The target, an ester cyclase from Microbacterium: MDPWEMHAWYAEYLEACNRHDLDAIRSFVDPDVRRAHLPGGIDAWMTGVVEVLDAFPDWQVRRIQLVAEDDRIAAHVRASGTHTGAFRGIRPTRRHVNVAEFSFLRLAGGRIAEFAGTTDHAALLAQLSD

The starting binder, a nanobody: EVKLVESGGGLVQPGGSLRLSCAASGRKISTFTLGWYRQTPGKQRDLVAGIDTEGETVYGDSVKGRFTISRDNTKNTVYLQMNSLKPEDTAVYYCAAPVYRARRGKIEYYWGQGTQVTVSS

Structure prediction before any mutation:
């Protein structure tokens, strides 16, 4: 998959994420995916997805910038949702949040094999406090 | 099903301009990546310019600064403005959409029929 084809891959990945289609999301991820500073594997990945969707059932991710080179993607996205479930020990606030996320991905066989990412937690917590 | 139809090719003098159009149907162009590719006889198709779902663009080195890709979501159409045309730009130009098919685990291309661009004195 060349870098331009990875733009097309990422668009379909985000579409699956934005439909909240757990089976489709699973198909984009290597069962043995490695994550920087987080538990690896597909079960841990999907647990993280479910935790976010339980807390923010209207969660949506909009791509801002994408850089693809060789087998790697660097992505800048904005994620948003309404806080209607418990999240990280914070009871539902019904506040709307909009935060930046940055990630580096490595693809193998059309699946995420490695992932390192960060969310602006300081911005998220500030938005839940308002 | 995505269908792509190119138009706007023709004969032009060196230094001239042409604007190619790619009308898409079956899917909104805001939901997939589109590009212009070109092929000369005996060579592979090369990506000339691409525009993704968020409007981010890429250009081949030989056309940077001369060609501009753009899109009109209301007409579901992608354009290639070609300025300062050279004899080396003579080729069949194709509109194409690479689409990742998760169930098949691969990129599938939807191709237009192609439109000839000829740059000659």
């Amino acid at each position: 998959m060349d870098p331009w084809e990875m733009h097309a891959w990422y668009a379909e990945y985000l579409e699956a994420c934005n439909r909240h289609d757990l089976d489709a999301i699973r198909s984009f991820v290597d069962p043995d995916v490695r994550r920087a500073h987080l538990p690896g594997g597909i079960d841990a990945w999907m647990t993280g997805v479910v935790e976010v969707l339980d807390a923010f059932p209207d969660w949506q991710v909009r791509r801002i910038q994408l850089v693809a080179e060789d087998d790697r993607i660097a992505a800048h996205v904005r994620a948003s949702g309404t806080h209607t479930g418990a999240f990280r020990g914070i009871r539902p606030t019904r506040r709307h949040v909009n935060v930046a996320e940055f990630s580096f991905l490595r693809l193998a066989g059309g699946r995420i094999a490695e992932f390192a990412g960060t969310t602006d937690h300081a911005a998220l917590l500030a938005q839940l406090s308002d | 099903e995505v269908k792509l139809v190119e138009s706007g090719g023709g004969l032009v003098q060196p230094g001239g301009s042409l604007r190619l159009s790619c009308a898409a149907s079956g899917r909104k162009i805001s939901t997939f990546t589109l590009g212009w590719y070109r092929q000369t006889p005996g060579k592979q198709r090369d990506l000339v310019a691409g525009i993704d779902t968020e409007g981010e663009t890429v250009y081949g080195d030989s056309v940077k600064g001369r060609f501009t890709i753009s899109r009109d979501n209301t007409k579901n159409t992608v354009y290639l403005q070609m300025n300062s045309l050279k004899p080396e730009d003579t080729a069949v130009y194709y509109c194409a959409a690479p689409v990742y098919r998760a169930r098949r685990g691969k990129i599938e291309y939807y191709w237009g029929q192609g439109t000839q661009v000829t740059v000659s004195s």

The site centers on the target's N-terminal helix, which presents Trp4, His7 and Ala8 alongside the acidic Glu5 and Glu12. Phe28 lies on another helix, and Arg63 on a strand. The nanobody meets this surface with all three CDR loops and framework Leu47. Numbering is sequential along each chain and follows no antibody scheme. All structures and outcomes here are computed, not measured.

## Mutant 1: position 102

With leucine in place of Ala102 in CDR3, the binder is predicted to outperform the starting design. Alanine touches only the target's Phe28, whereas leucine also reaches Ala24 and Ser27, probably covering more of that helix. This mutant becomes the baseline, on which further mutations are made.

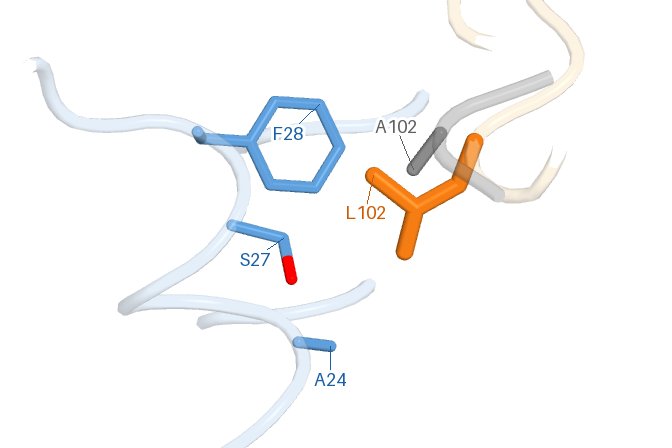
Leucine (orange) in place of Ala102 (gray), with the target's Ala24, Ser27 and Phe28 (blue). Each close-up shows one of several predicted models, with close polar atoms joined by dashes; the text counts only contacts that most of the models share.

## Mutant 2: position 100

If methionine stands in place of Tyr100 in CDR3, predicted binding drops sharply. Tyrosine lies against the target's Met1, Trp9, Glu12 and Phe28. The mutant cannot be placed reliably, suggesting that a flexible chain substitutes poorly for a broad ring among aromatic neighbors. Tyr100 stays.

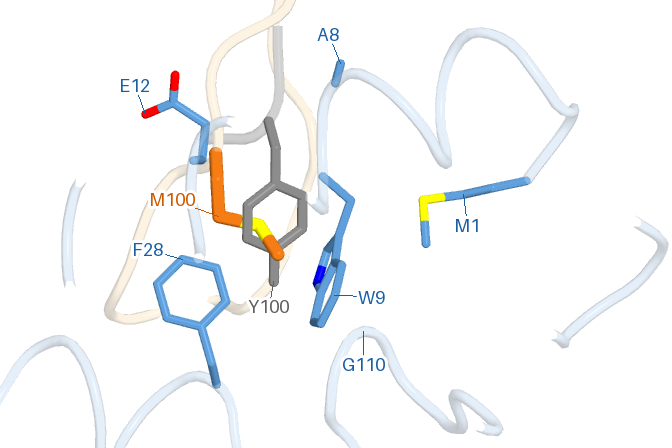
Methionine in place of Tyr100, with the target's Met1, Trp9, Glu12 and Phe28.

## Mutant 3: position 98

Leucine in place of Pro98 in CDR3 gives a tighter predicted binder than the baseline. Contact shifts from the target's Ala8 to Glu5, whose methylene groups may offer the longer side chain a nonpolar surface. Losing proline may also relax the backbone. Leu98 joins the baseline.

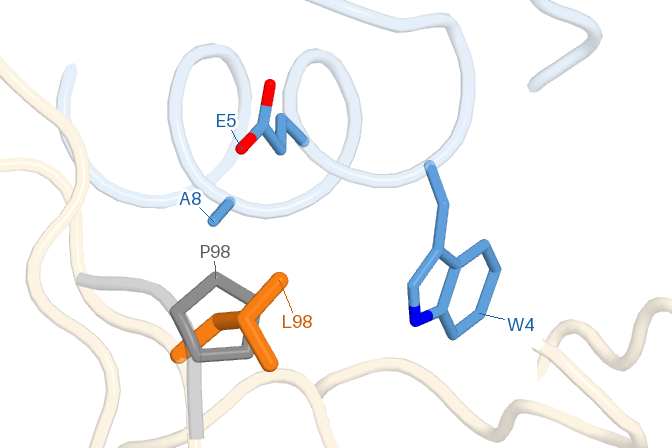
Leucine in place of Pro98, with the target's Trp4, Glu5 and Ala8.

## Mutant 4: position 31

Within CDR1, arginine in place of Thr31 leaves computed affinity about the same. Neither residue makes lasting contact with the target, so the added charge apparently finds no partner. The baseline keeps threonine.

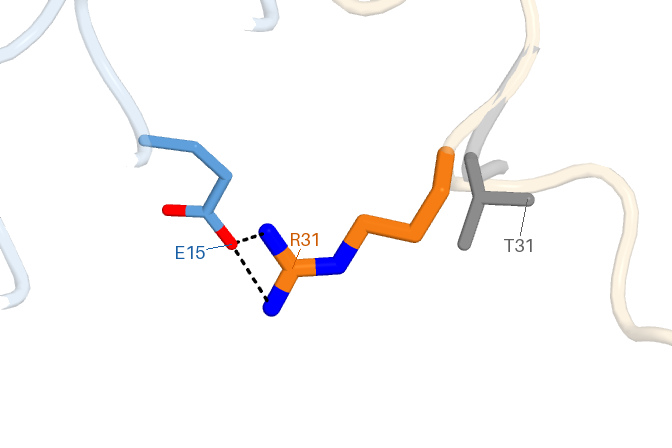
Arginine in place of Thr31, with the target's Glu15.

## Mutant 5: positions 51 and 102

With valine in place of Ile51 in CDR2 and histidine in place of Leu102 in CDR3, the binder is predicted to perform like the baseline. Either residue at 51 only grazes the target's Trp4. His102 still meets the target's Ala24 and Phe28 and hydrogen-bonds to Ser27, while the binder's Tyr100 gains a hydrogen bond to the target's Gly110 backbone. These polar contacts may simply offset some lost leucine packing. Neither mutation is kept.

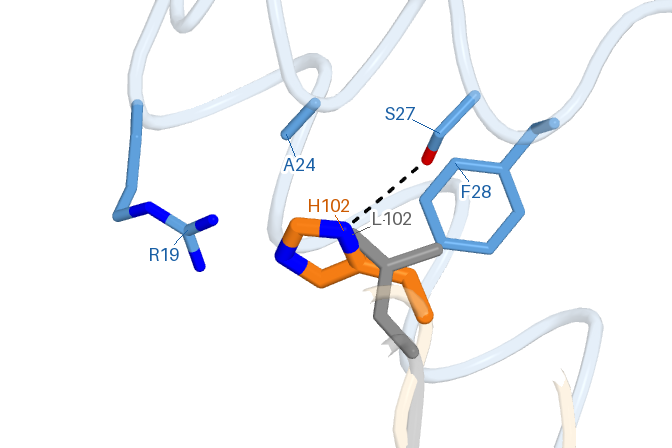
Histidine in place of Leu102, with the target's Ala24, Ser27 and Phe28.

## Mutant 6: positions 54 and 56

If CDR2 takes glycine in place of Glu54 and aspartate in place of Glu56, predicted binding holds roughly steady. Position 54 largely releases the target's Arg63. Position 56 leaves the target's His7 to form a salt bridge with Arg63, touch Gln65 and hydrogen-bond to the Leu66 backbone. The binder's Tyr100 also loses the target's Met1. Gains and losses seem to balance, and the baseline stands.

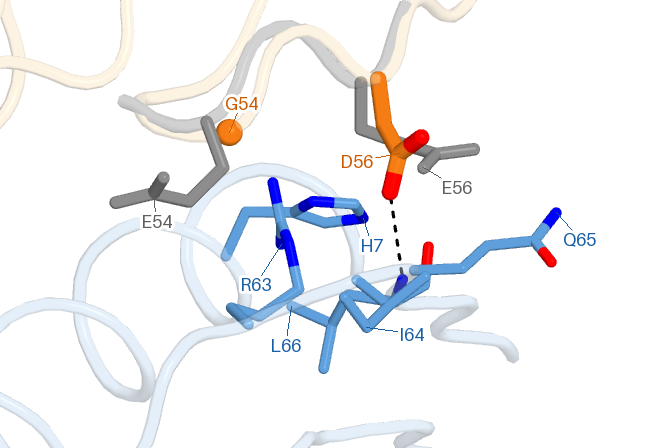
Glycine in place of Glu54 and aspartate in place of Glu56, with the target's His7, Arg63, Gln65 and Leu66.

## Mutant 7: positions 52 and 107

Lysine in place of Asp52 in CDR2, together with methionine in place of Ile107 in CDR3, gives a far looser predicted binder. In the baseline, Asp52 rests against the target's Trp4 and His7, hydrogen-bonds to His7 and forms a salt bridge with Arg63. Ile107 touches the target's Glu5. No dependable complex emerges for the mutant. Repulsion between lysine and arginine is a plausible cause, but the two mutations are not separated here. Both are dropped.

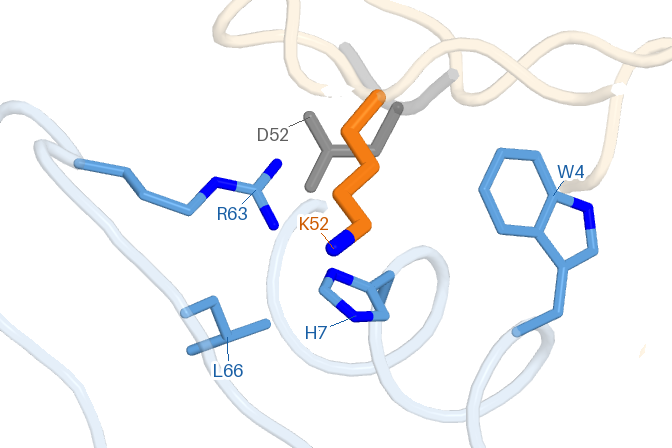
Lysine in place of Asp52, with the target's Trp4, His7 and Arg63.

## Mutant 8: positions 33 and 51

Tyrosine in place of Thr33 in CDR1 and leucine in place of Ile51 in CDR2 together greatly decrease modelled affinity. Thr33 sits against the target's Trp4 and Ala8, while Ile51 merely brushes Trp4. The mutant's placement is uncertain. A bulky ring may crowd the helix, although leucine could contribute. The baseline is unchanged.

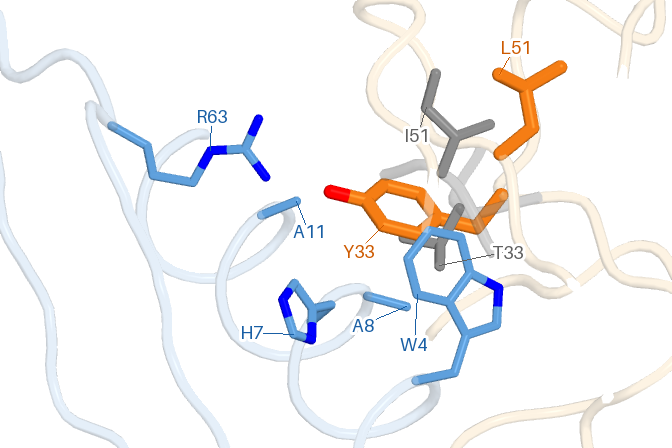
Tyrosine in place of Thr33 and leucine in place of Ile51, with the target's Trp4, His7 and Ala8.

## Mutant 9: position 33

With valine in place of Thr33, the binder is expected to match the baseline. Valine has nearly the shape of threonine, keeps contact with the target's Trp4 and Ala8, and adds His7. Size thus seems to matter more than the hydroxyl. Threonine is retained.

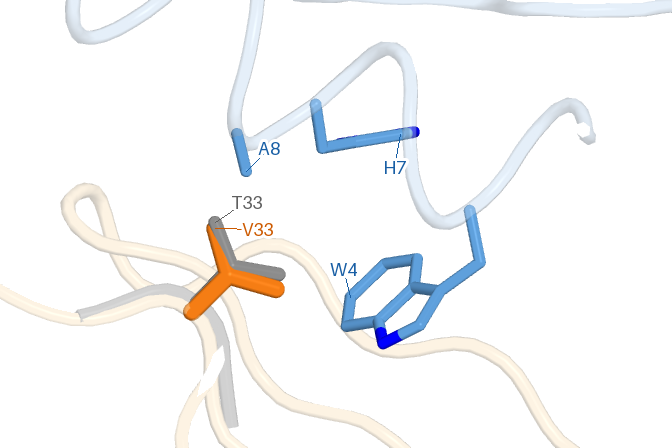
Valine in place of Thr33, with the target's Trp4, His7 and Ala8.

## Mutant 10: position 107

If lysine stands in place of Ile107, predicted binding falls steeply. Isoleucine leans on the target's Glu5, so a positive charge might seem suitable, yet the mutant has no trustworthy bound arrangement. The position probably calls for nonpolar packing, and stripping water from lysine may cost more than an ion pair returns. Lysine is not kept.

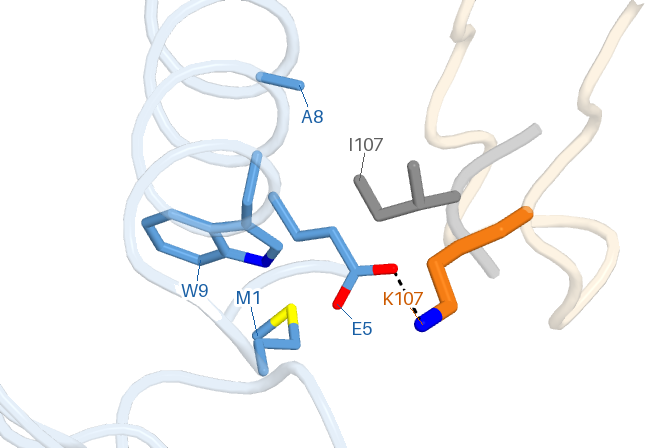
Lysine in place of Ile107, with the target's Met1, Glu5, Ala8 and Trp9.

## Mutant 11: position 52

Tryptophan in place of Asp52 makes a much looser binder in the prediction. No reliable complex is available to inspect, but tryptophan cannot reproduce the salt bridge to the target's Arg63 and may be too large to fit beside Trp4 and His7. Asp52 stays.

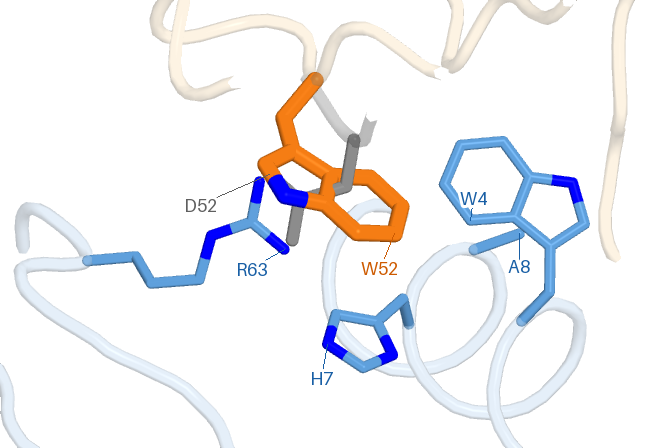
Tryptophan in place of Asp52, with the target's Trp4, His7 and Arg63.

## Mutant 12: position 33

Within CDR1, lysine in place of Thr33 strongly decreases computed affinity. Lysine retains the target's Trp4 and Ala8, reaches Ala11 and forms salt bridges with Glu12 and Glu15. Elsewhere, the binder's Tyr37 gains a hydrogen bond to the target's Asp2, and Val58 meets the target's Pro3 and His7. However, the binder's Glu54, Leu98 and Tyr100 lose the target's Arg63, Glu5 and Met1, respectively. The long side chain appears to shift the whole binder, at a cost the new contacts do not repay. The baseline stands.

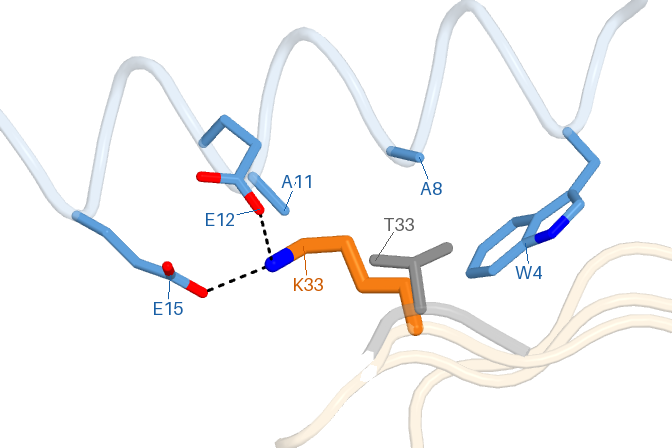
Lysine in place of Thr33, with the previous binder overlaid on the new pose beside the target's Trp4, Ala8, Glu12 and Glu15.

## Mutant 13: positions 99 and 107

With isoleucine in place of Val99 and valine in place of Ile107, both in CDR3, the binder is predicted to surpass the baseline. Val99 only skims the target's Ala8 and Glu12, whereas isoleucine settles against Glu12. The shorter Val107 still reaches the target's Glu5. The new packing may explain the gain, but neither mutation is tested alone. Both enter the baseline.

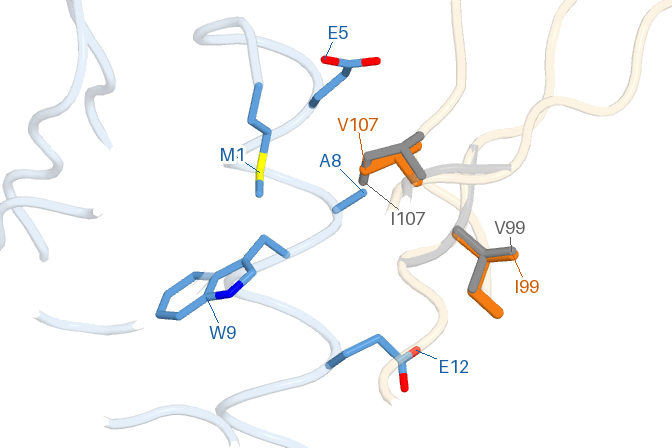
Isoleucine in place of Val99 and valine in place of Ile107, with the target's Glu5, Ala8 and Glu12.

## Mutant 14: positions 58 and 109

If serine stands in place of Val58 in CDR2 and arginine in place of Tyr109 in CDR3, predicted binding goes far down. Serine still touches the target's Trp4, though with less nonpolar surface. Arginine stays against the target's Glu5, exchanging tyrosine's hydrogen bond for salt bridges to Asp2 and Glu5. Meanwhile, the binder's Ile99 and Tyr100 lose the target's Glu12 and Met1, respectively. Poorer packing may outweigh the charge pairs, and either mutation could be responsible. Neither is kept.

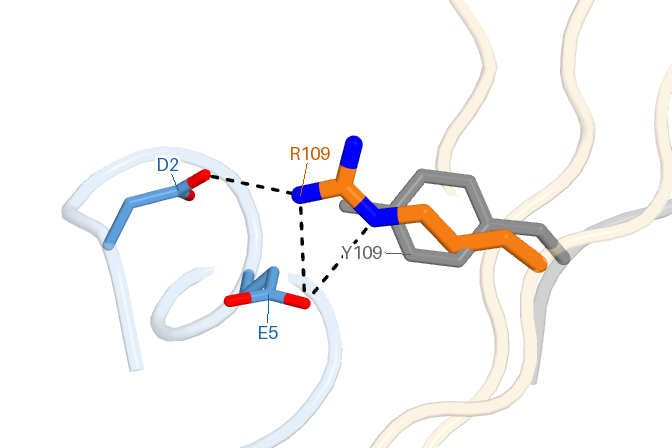
Arginine in place of Tyr109, with the target's Asp2 and Glu5.

## Mutant 15: positions 33 and 52

Tryptophan in place of both Thr33 and Asp52 gives a far weaker predicted binder, with no convincing placement on the target. In the baseline, Thr33 fits against the target's Trp4 and Ala8 and hydrogen-bonds to the Ala8 backbone, while Asp52 engages the target's Trp4, His7 and Arg63. Tryptophan at 52 is already strongly disfavored alone, so the effect at 33 cannot be isolated. Both mutations are dropped.

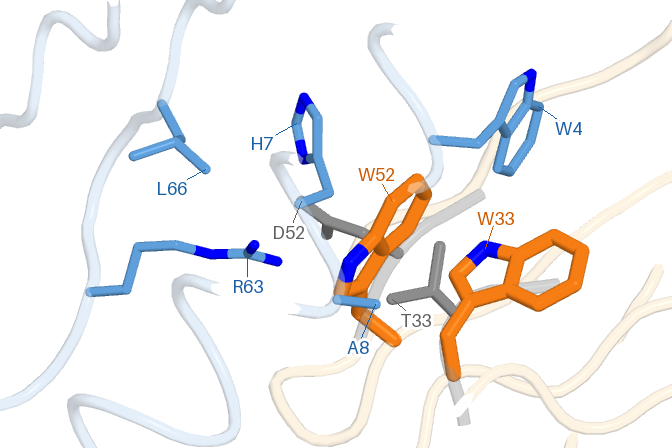
Tryptophan in place of Thr33 and Asp52, with the target's Trp4, His7, Ala8 and Arg63.

## The resulting design

The best design carries leucine in place of Pro98 and Ala102, isoleucine in place of Val99, and valine in place of Ile107. It is predicted to bind far better than the starting nanobody, and its interface is modelled with confidence.

Its sequence: EVKLVESGGGLVQPGGSLRLSCAASGRKISTFTLGWYRQTPGKQRDLVAGIDTEGETVYGDSVKGRFTISRDNTKNTVYLQMNSLKPEDTAVYYCAALIYRLRRGKVEYYWGQGTQVTVSS

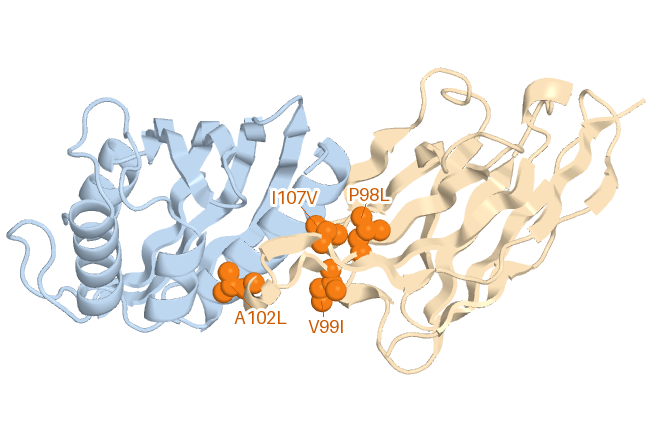
The final complex, with the target pale blue, the binder pale orange and the mutated side chains as orange spheres.

The predictions favor a CDR3 that packs closely on the target's helices, with aliphatic side chains at binder positions 98, 99 and 107 and tyrosine at 100. Position 102 does best with enough reach to span the target's Ala24 and Phe28, as leucine or histidine provides. They also favor a compact threonine or valine at binder position 33, and aspartate at 52 facing the target's His7 and Arg63. The binder's Val58 and Tyr109 are best retained, although they are tested only together. Positions 31, 51, 54 and 56 appear more tolerant.

The changes to avoid, according to the predictions, are long or bulky side chains at 33 and 52, loss of the ring at 100, and lysine at 107. Although the target's first helix is acidic, no mutant that introduces lysine or arginine improves predicted binding, even when new salt bridges form.